User: A lysine flanked by isoleucines stands out on one strand of this site on MtrB, a transcription attenuation protein from Bacillota.

The target: MDEYIVVKALENGVNIIGLTSGKDTKFHHTEKLDKGEVFLAQFTDVTTAIKINGAAEIYTKHGKLMSDAR

The starting nanobody, numbered sequentially along its chain: QVQLQESGGGLVQTGGSLRLSCKASGRGFRILEMAWSRQAPGKQREFVASIRWSSGSTYYSGSVKGRFTVSRDNAKETVYLQMNDLKPEDSAVYYCAALVRYYLGGLFIYLSYWGRGTQVTVSS

Predicted complex (target, then binder):
């Protein structure tokens, strides 16, 4: 998988959670961003979904998304 | 972007009923779950009830079970909270929340959104 998103935290303590979609959740990594920090989150064969918990800007090749504060 | 708008709050006597509604609007998302939470002055926000969008499965906090009913209308992308046998301790701002899924080339992004809240006040 070569898809990715770029996440910019708008508050302290934004979690970016890499998940395997399916029967059981596998945490392959969790990143914690503080306000203003930017992270490139990549989909892989193991990380097939990404959940963002906290206020953030999310940049995708299809456009920009926003998420609300925790 | 998803926008959530609550309605139906107000002032009611102890033992009365209210029905809250929350409509999700926007483009490019699928609702996975909607929920109600509430926050009284000086307290942390607490979970009230939730409903899984596809199955209709519901979950309630112990403090409201048997008195409140959460339901949804898939076509209107609206969640409801029927509140019966209201008590003064139910007084709070009630917030709607949604867990949604965005699709990115066979892959998913899960995001959450909150409404602005609607005030419920239960008088003695």
């Amino acid at each position: 998988m070569d898809e990715y998103i770029v996440v910019k935290a708008l508050e302290n303590g934004v979690n970016i959670i890499g998940l395997t979609s399916g029967k059981d959740t596998k945490f392959h990594h969790t990143e914690k961003l503080d306000k203003g920090e930017v992270f490139l989150a990549q989909f892989t064969d193991v990380t097939t979904a990404i959940k963002i918990n906290g206020a953030a800007e999310i940049y995708t090749k299809h456009g920009k998304l926003m998420s609300d504060a925790r | 972007q998803v926008q959530l708008q609550e309605s139906g709050g107000g002032l009611v006597q102890t033992g009365g009923s209210l029905r809250l509604s929350c409509k999700a609007s926007g483009r490019g998302f699928r609702i996975l779950e909607m929920a109600w939470s509430r926050q009284a002055p000086g307290k942390q926000r607490e979970f009230v009830a939730s409903i899984r969008w596809s199955s209709g499965s519901t979950y309630y906090s112990g403090s409201v079970k048997g008195r409140f009913t959460v339901s949804r209308d898939n076509a209107k992308e609206t969640v409801y909270l029927q509140m019966n046998d209201l008590k003064p301790e139910d007084s709070a701002v009630y917030y709607c929340a949604a867990l949604v899924r965005y699709y990115l080339g066979g892959l998913f992004i899960y995001l959450s959104y909150w409404g602005r809240g609607t005030q419920v006040t239960v008088s003695s």

How do they meet?

Expert: Binder CDR3 residues 108–112 pair backbone to backbone with target I50, I52 and D68, beside that lysine, K51. Every change below is in the binder's CDR3, and the residues it touches are the target's. All structures and outcomes here are computed predictions, with no assay behind them.

User: What does L107R + Y110D do? L107 touches M1, E3, F43 and T48, and Y110 touches L19, A49 and K51.

Expert: The candidate is computed to be neutral, so the start remains the running best. R107 keeps F43 and T48. D110 keeps K51 and the backbone bonds to I50 and I52, suggesting the ring is dispensable.

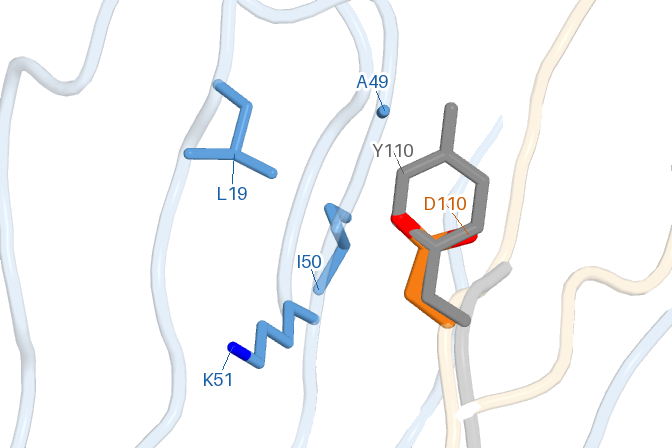
Y110D near target L19, A49, I50 and K51, with the old side chain gray, the new orange and the target blue. Throughout, dashed lines are the polar contacts of just the one model drawn; some don't hold up in repeat predictions, and the text doesn't count them.

User: And L107W + F108M + Y110I + L111M? F108 bonds to I50's backbone, and L111 rests against I52, I58, L65 and S67.

Expert: These are computed to be unfavorable. The pose changes, with M108 taking L111's place and I110 moving to I5 and F43. The strand pairing seems to slip out of register.

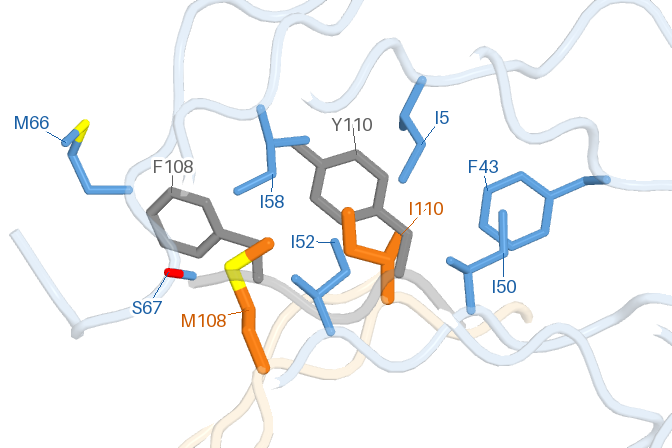
Y110I + F108M near target I5, F43 and I52, with the old binder overlaid on the new pose.

User: What about Y102R + L104G + I109V + Y110L? Y102 meets L65, L104 meets T60 and H62, and I109 meets I5.

Expert: The set is computed to be strongly unfavorable. No reliable pose emerges, so contacts cannot explain it, though the changes remove much nonpolar surface.

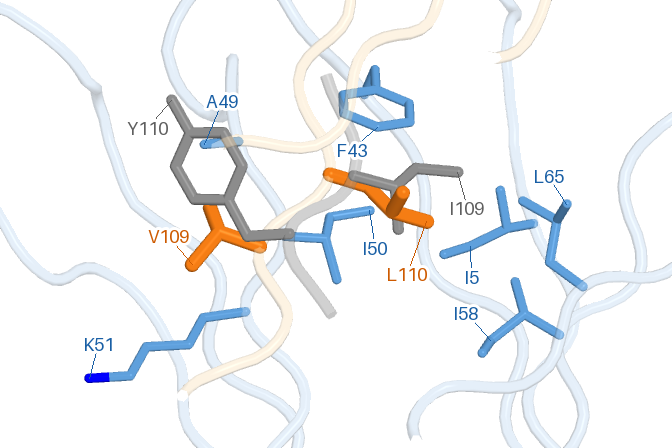
Y110L + I109V near target I5, I50 and K51.

User: How does L107I + F108D fare? L107 lies by F43, while F108 offers only its backbone.

Expert: Computed to be favorable, it becomes the running best. I107 reaches I5, F43, T60 and H62, and D108 touches A49 while keeping the I50 bond. Binder L104 and G105 gain backbone bonds to H62 and K61. The loop may settle better, but neither change is isolated.

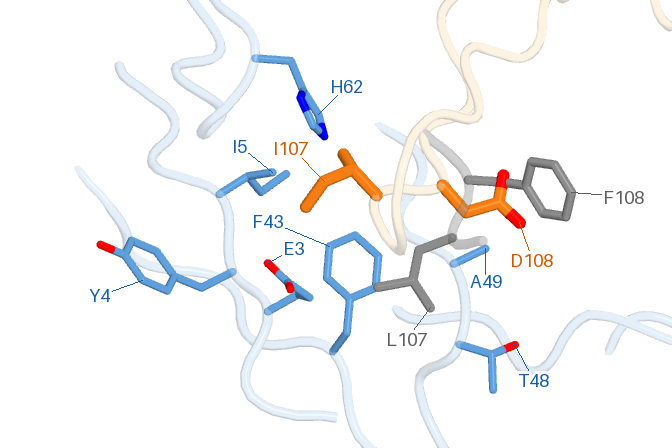
L107I + F108D near target I5, F43, A49 and H62, with the old binder overlaid on the new pose.

User: From there, L104I + S112Q? L104 touches H62, and S112 pairs with D68's backbone.

Expert: The effect is computed to be neutral. I104 still touches H62, and Q112 keeps the pairing, which probably depends little on the side chain.

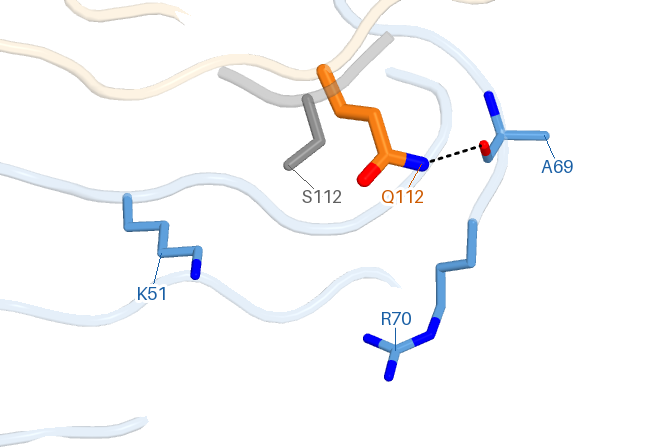
S112Q near target K51, A69 and R70.

User: What of I107M + L111I? I107 spans I5 to H62, and L111 touches I52, L65 and S67.

Expert: This pair is computed to be unfavorable. M107 loses I5 and H62, I111 trades I52 for I58, and backbone bonds to K61, H62 and D68 disappear. Isoleucine's branch near the backbone may fit poorly at 111.

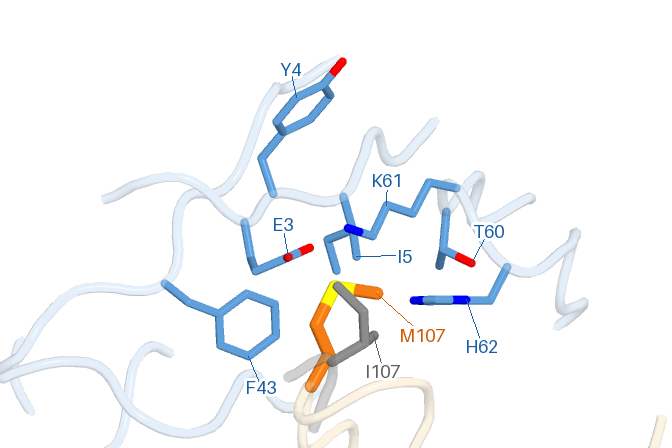
I107M near target E3, I5, F43 and H62.

User: Take L104V + D108R + Y110L + S112P. L104 touches H62, and the others pair with I50, I52 and D68.

Expert: They are computed to be strongly unfavorable, and the model finds no dependable pose. Proline lacks a backbone NH and could disrupt the D68 pairing, though it is only one suspect.

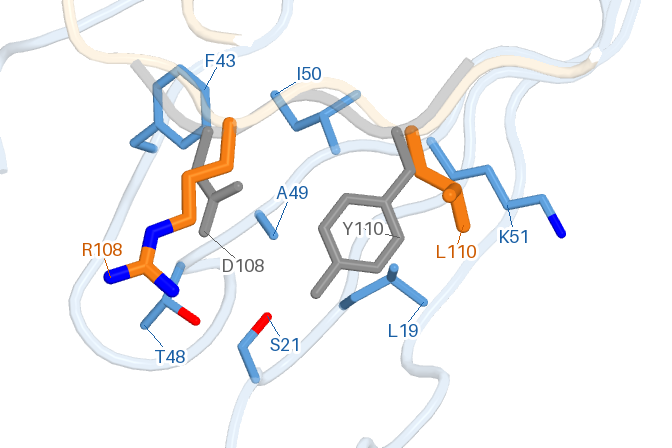
Y110L + D108R near target A49, I50 and K51, with the variant overlaid on the earlier pose.

User: And D108S + I109Y + L111F + Y113N? These touch A49, I5, the patch around I52, and M66 and D68, respectively.

Expert: The outcome is computed to be heavily unfavorable. The binder's placement is uncertain, leaving the cause open, but larger rings at 109 and 111 may crowd the strand.

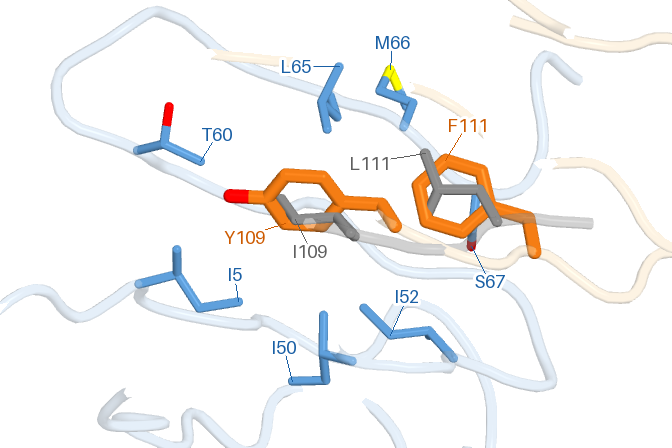
L111F + I109Y near target I5, I52 and L65.

User: What happens with Y102V + L111I? Both old residues lean on L65.

Expert: That is computed to be unfavorable. V102 only grazes L65, and I111 loses both L65 and I52 while gaining I58. Uncovering this nonpolar patch is a likely cost.

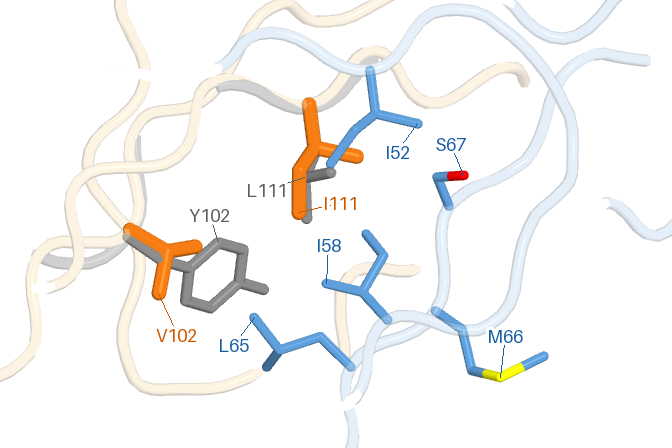
L111I + Y102V near target I52, I58 and L65.

User: Consider L99W + L104Q + I109Y + S112Y. L99 hardly reaches K51, while the rest contact H62, I5 and D68.

Expert: Together they are computed to be neutral. The pose shifts, with W99 covering I58, L65 and S67, and Y112 pairing with I50. New packing may offset the lost contacts.

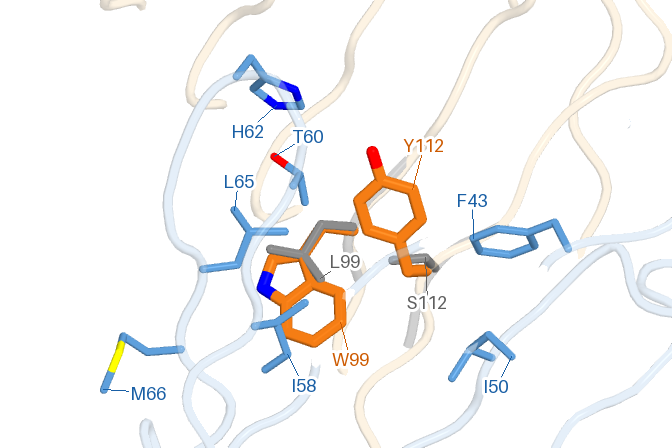
S112Y + L99W near target F43, I50, I58 and L65, with the old binder overlaid on the new pose.

User: How about L104Y + I107K + I109W + S112Q? The originals touch H62, the F43 area, I5 and D68.

Expert: This candidate is computed to be strongly unfavorable. K107 retains only F43. W109 spreads from I5 to L65, but binder L111 loses L65 and binder Y113 loses its packing against M66. The tryptophan may displace its neighbors.

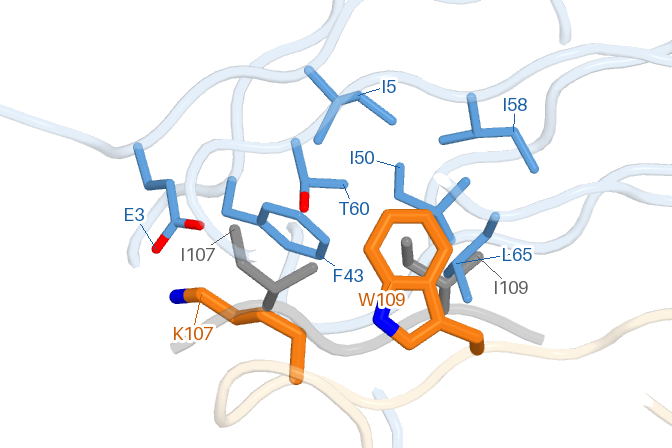
I109W + I107K near target I5, F43, I58 and L65.

User: And L99E + Y102F + L104I + Y110I? L99 grazes K51, Y102 meets L65, L104 meets H62, and Y110 meets L19 and K51.

Expert: The combination is computed to be favorable and becomes the running best. E99 forms a salt bridge with K51, F102 and I104 keep their partners, and I110 preserves the strand pairing. Binder L111 regains I58. The charge pair is a plausible contributor, though never tested alone.

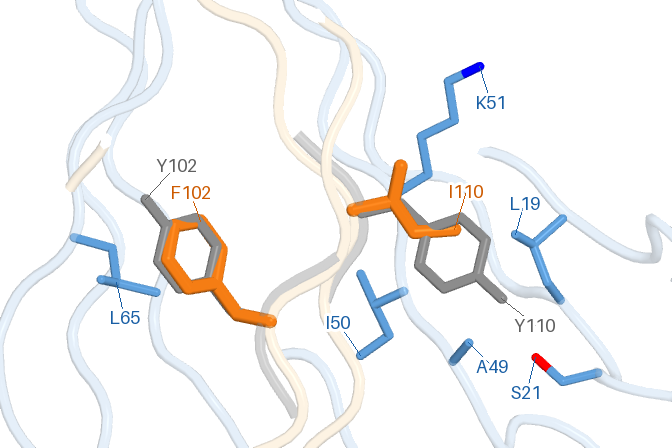
Y110I + Y102F near target L19, K51 and L65.

User: On that design, G105R + I107N? G105 skims E3 and H62, and I107 now touches just F43.

Expert: These are computed to be neutral. R105 forms a salt bridge with E3, and N107 stays against F43. Water may compete with a charge pair at the loop's tip.

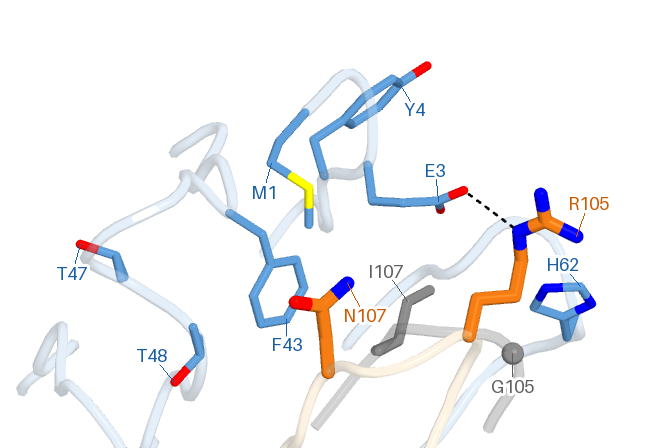
I107N + G105R near target E3, F43 and H62.

User: What about D108F + Y113D? D108 touches A49, and Y113 lies against M66 and D68, bonding to M66's backbone.

Expert: The result is computed to be unfavorable. F108 keeps the same contacts, but D113 loses M66 and sits close to D68, where like charges probably repel. Binder L111 also loses I52 and I58.

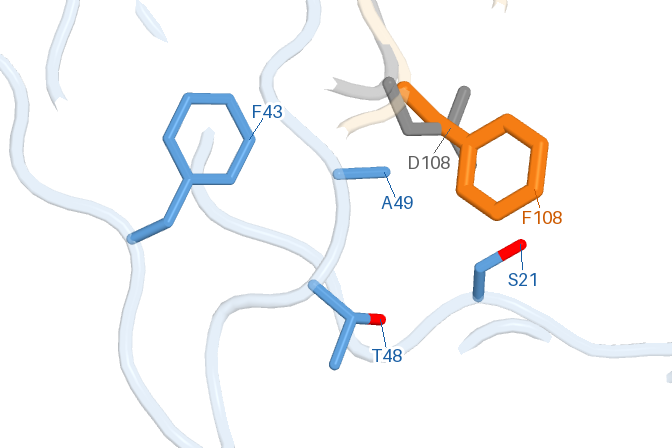
D108F near target S21, F43, T48 and A49.

User: And I104T + I107L + S112Q + Y113W? The old residues contact H62, F43, D68 and M66, in that order.

Expert: This set is computed to be unfavorable. L107 broadens its contacts, but T104 nearly leaves H62, and W113 loses M66. Tyrosine may suit that spot by combining packing with a hydrogen bond.

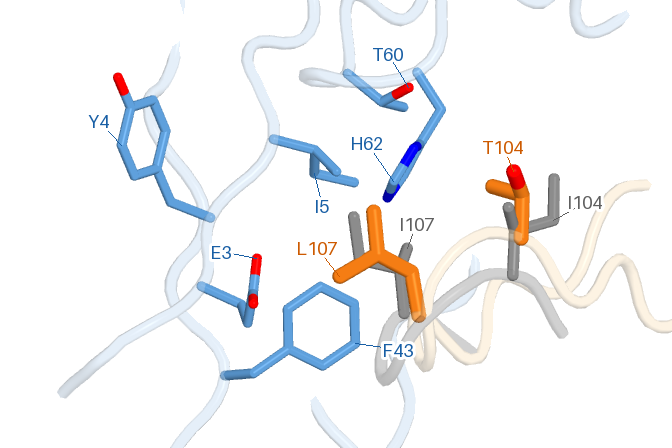
I107L + I104T near target E3, F43, T60 and H62.

User: What does E99R + I104L + G105D + D108W do? E99 pairs with K51, I104 and G105 lie by H62, and D108 touches A49.

Expert: It is computed to be sharply unfavorable. D105 gains a salt bridge with K61, and W108 keeps A49, but R99 puts a positive charge beside K51. Repulsion there may outweigh the gain.

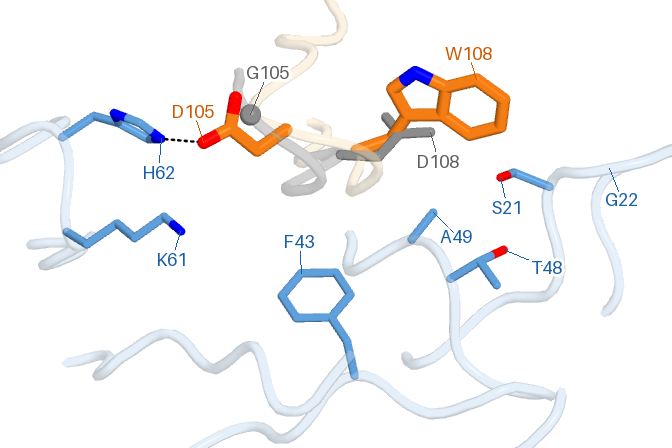
D108W + G105D near target T48, A49, K61 and H62.

User: And E99D + D108F, whose old residues meet K51 and A49?

Expert: The pair is computed to be unfavorable. The salt bridge and the I50 bond both survive, so the contacts do not explain it. Either the shorter acid or the ring could be responsible.

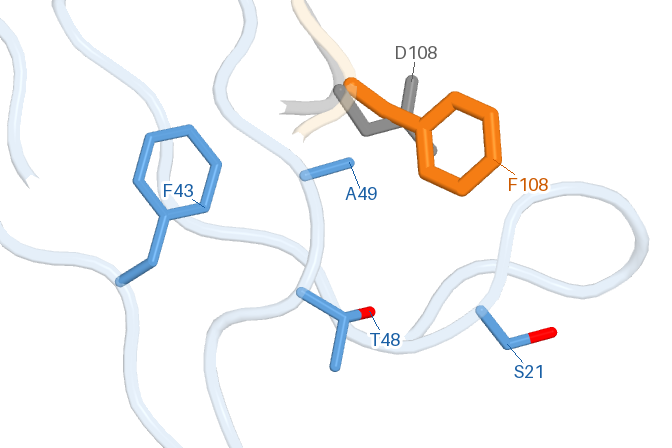
D108F near target S21, T48 and A49.

User: What of F102S + I104V + G105L + I109P? F102 covers L65, I104 and G105 lie by H62, and I109 touches I5.

Expert: These changes are computed to be strongly unfavorable. S102 scarcely reaches L65, P109 leaves I5 for L65, and binder D108 loses A49 and its I50 bond. Proline probably distorts the paired strand.

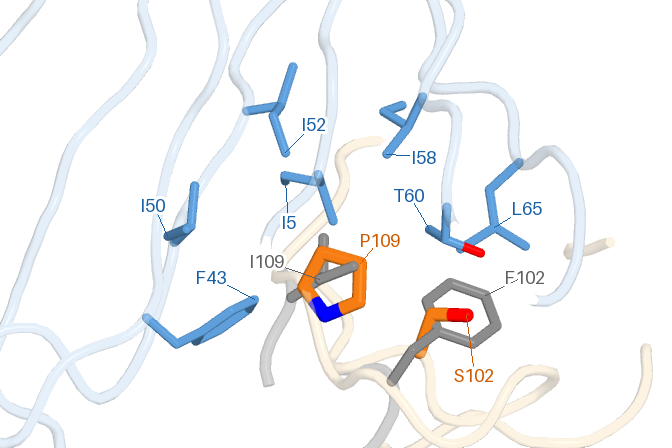
I109P + F102S near target I5, I50 and L65.

User: Which design comes out best overall?

Expert: The one carrying L99E + Y102F + L104I + L107I + F108D + Y110I, computed to be far more favorable than the start, with a confidently predicted interface.

Its sequence: QVQLQESGGGLVQTGGSLRLSCKASGRGFRILEMAWSRQAPGKQREFVASIRWSSGSTYYSGSVKGRFTVSRDNAKETVYLQMNDLKPEDSAVYYCAAEVRFYIGGIDIILSYWGRGTQVTVSS

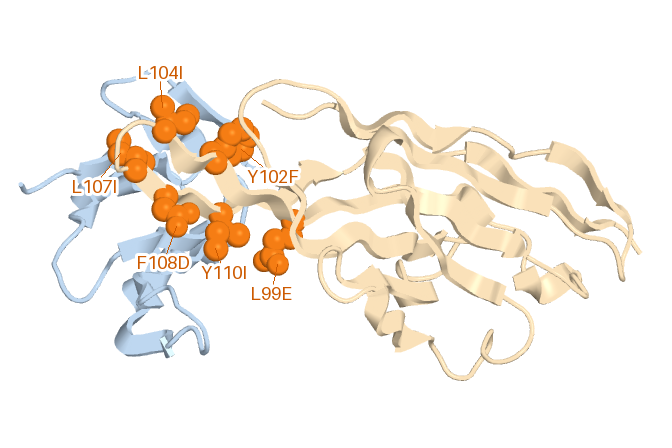
The whole final complex, with the target pale blue, the binder pale orange and side chains that differ from the start as orange spheres.

User: So what does this target want from a binder?

Expert: The predictions favor a CDR3 strand whose positions 108, 110 and 112 pair with the backbone of target I50, I52 and D68. Around it, they favor binder I109 against target I5, binder L111 in the patch of target I52, I58 and L65, and an aromatic at 102 over target L65. Binder Y113 suits target M66, and isoleucines at 104 and 107 suit target H62 and F43, though both positions tolerate alternatives. Glutamate at 99 complements target K51, and aspartate is preferred to a ring at 108.

They disfavor proline in the strand, isoleucine at 111, a positive charge at 99 and an acid at 113. Because every candidate combines changes, each of these preferences is an inference.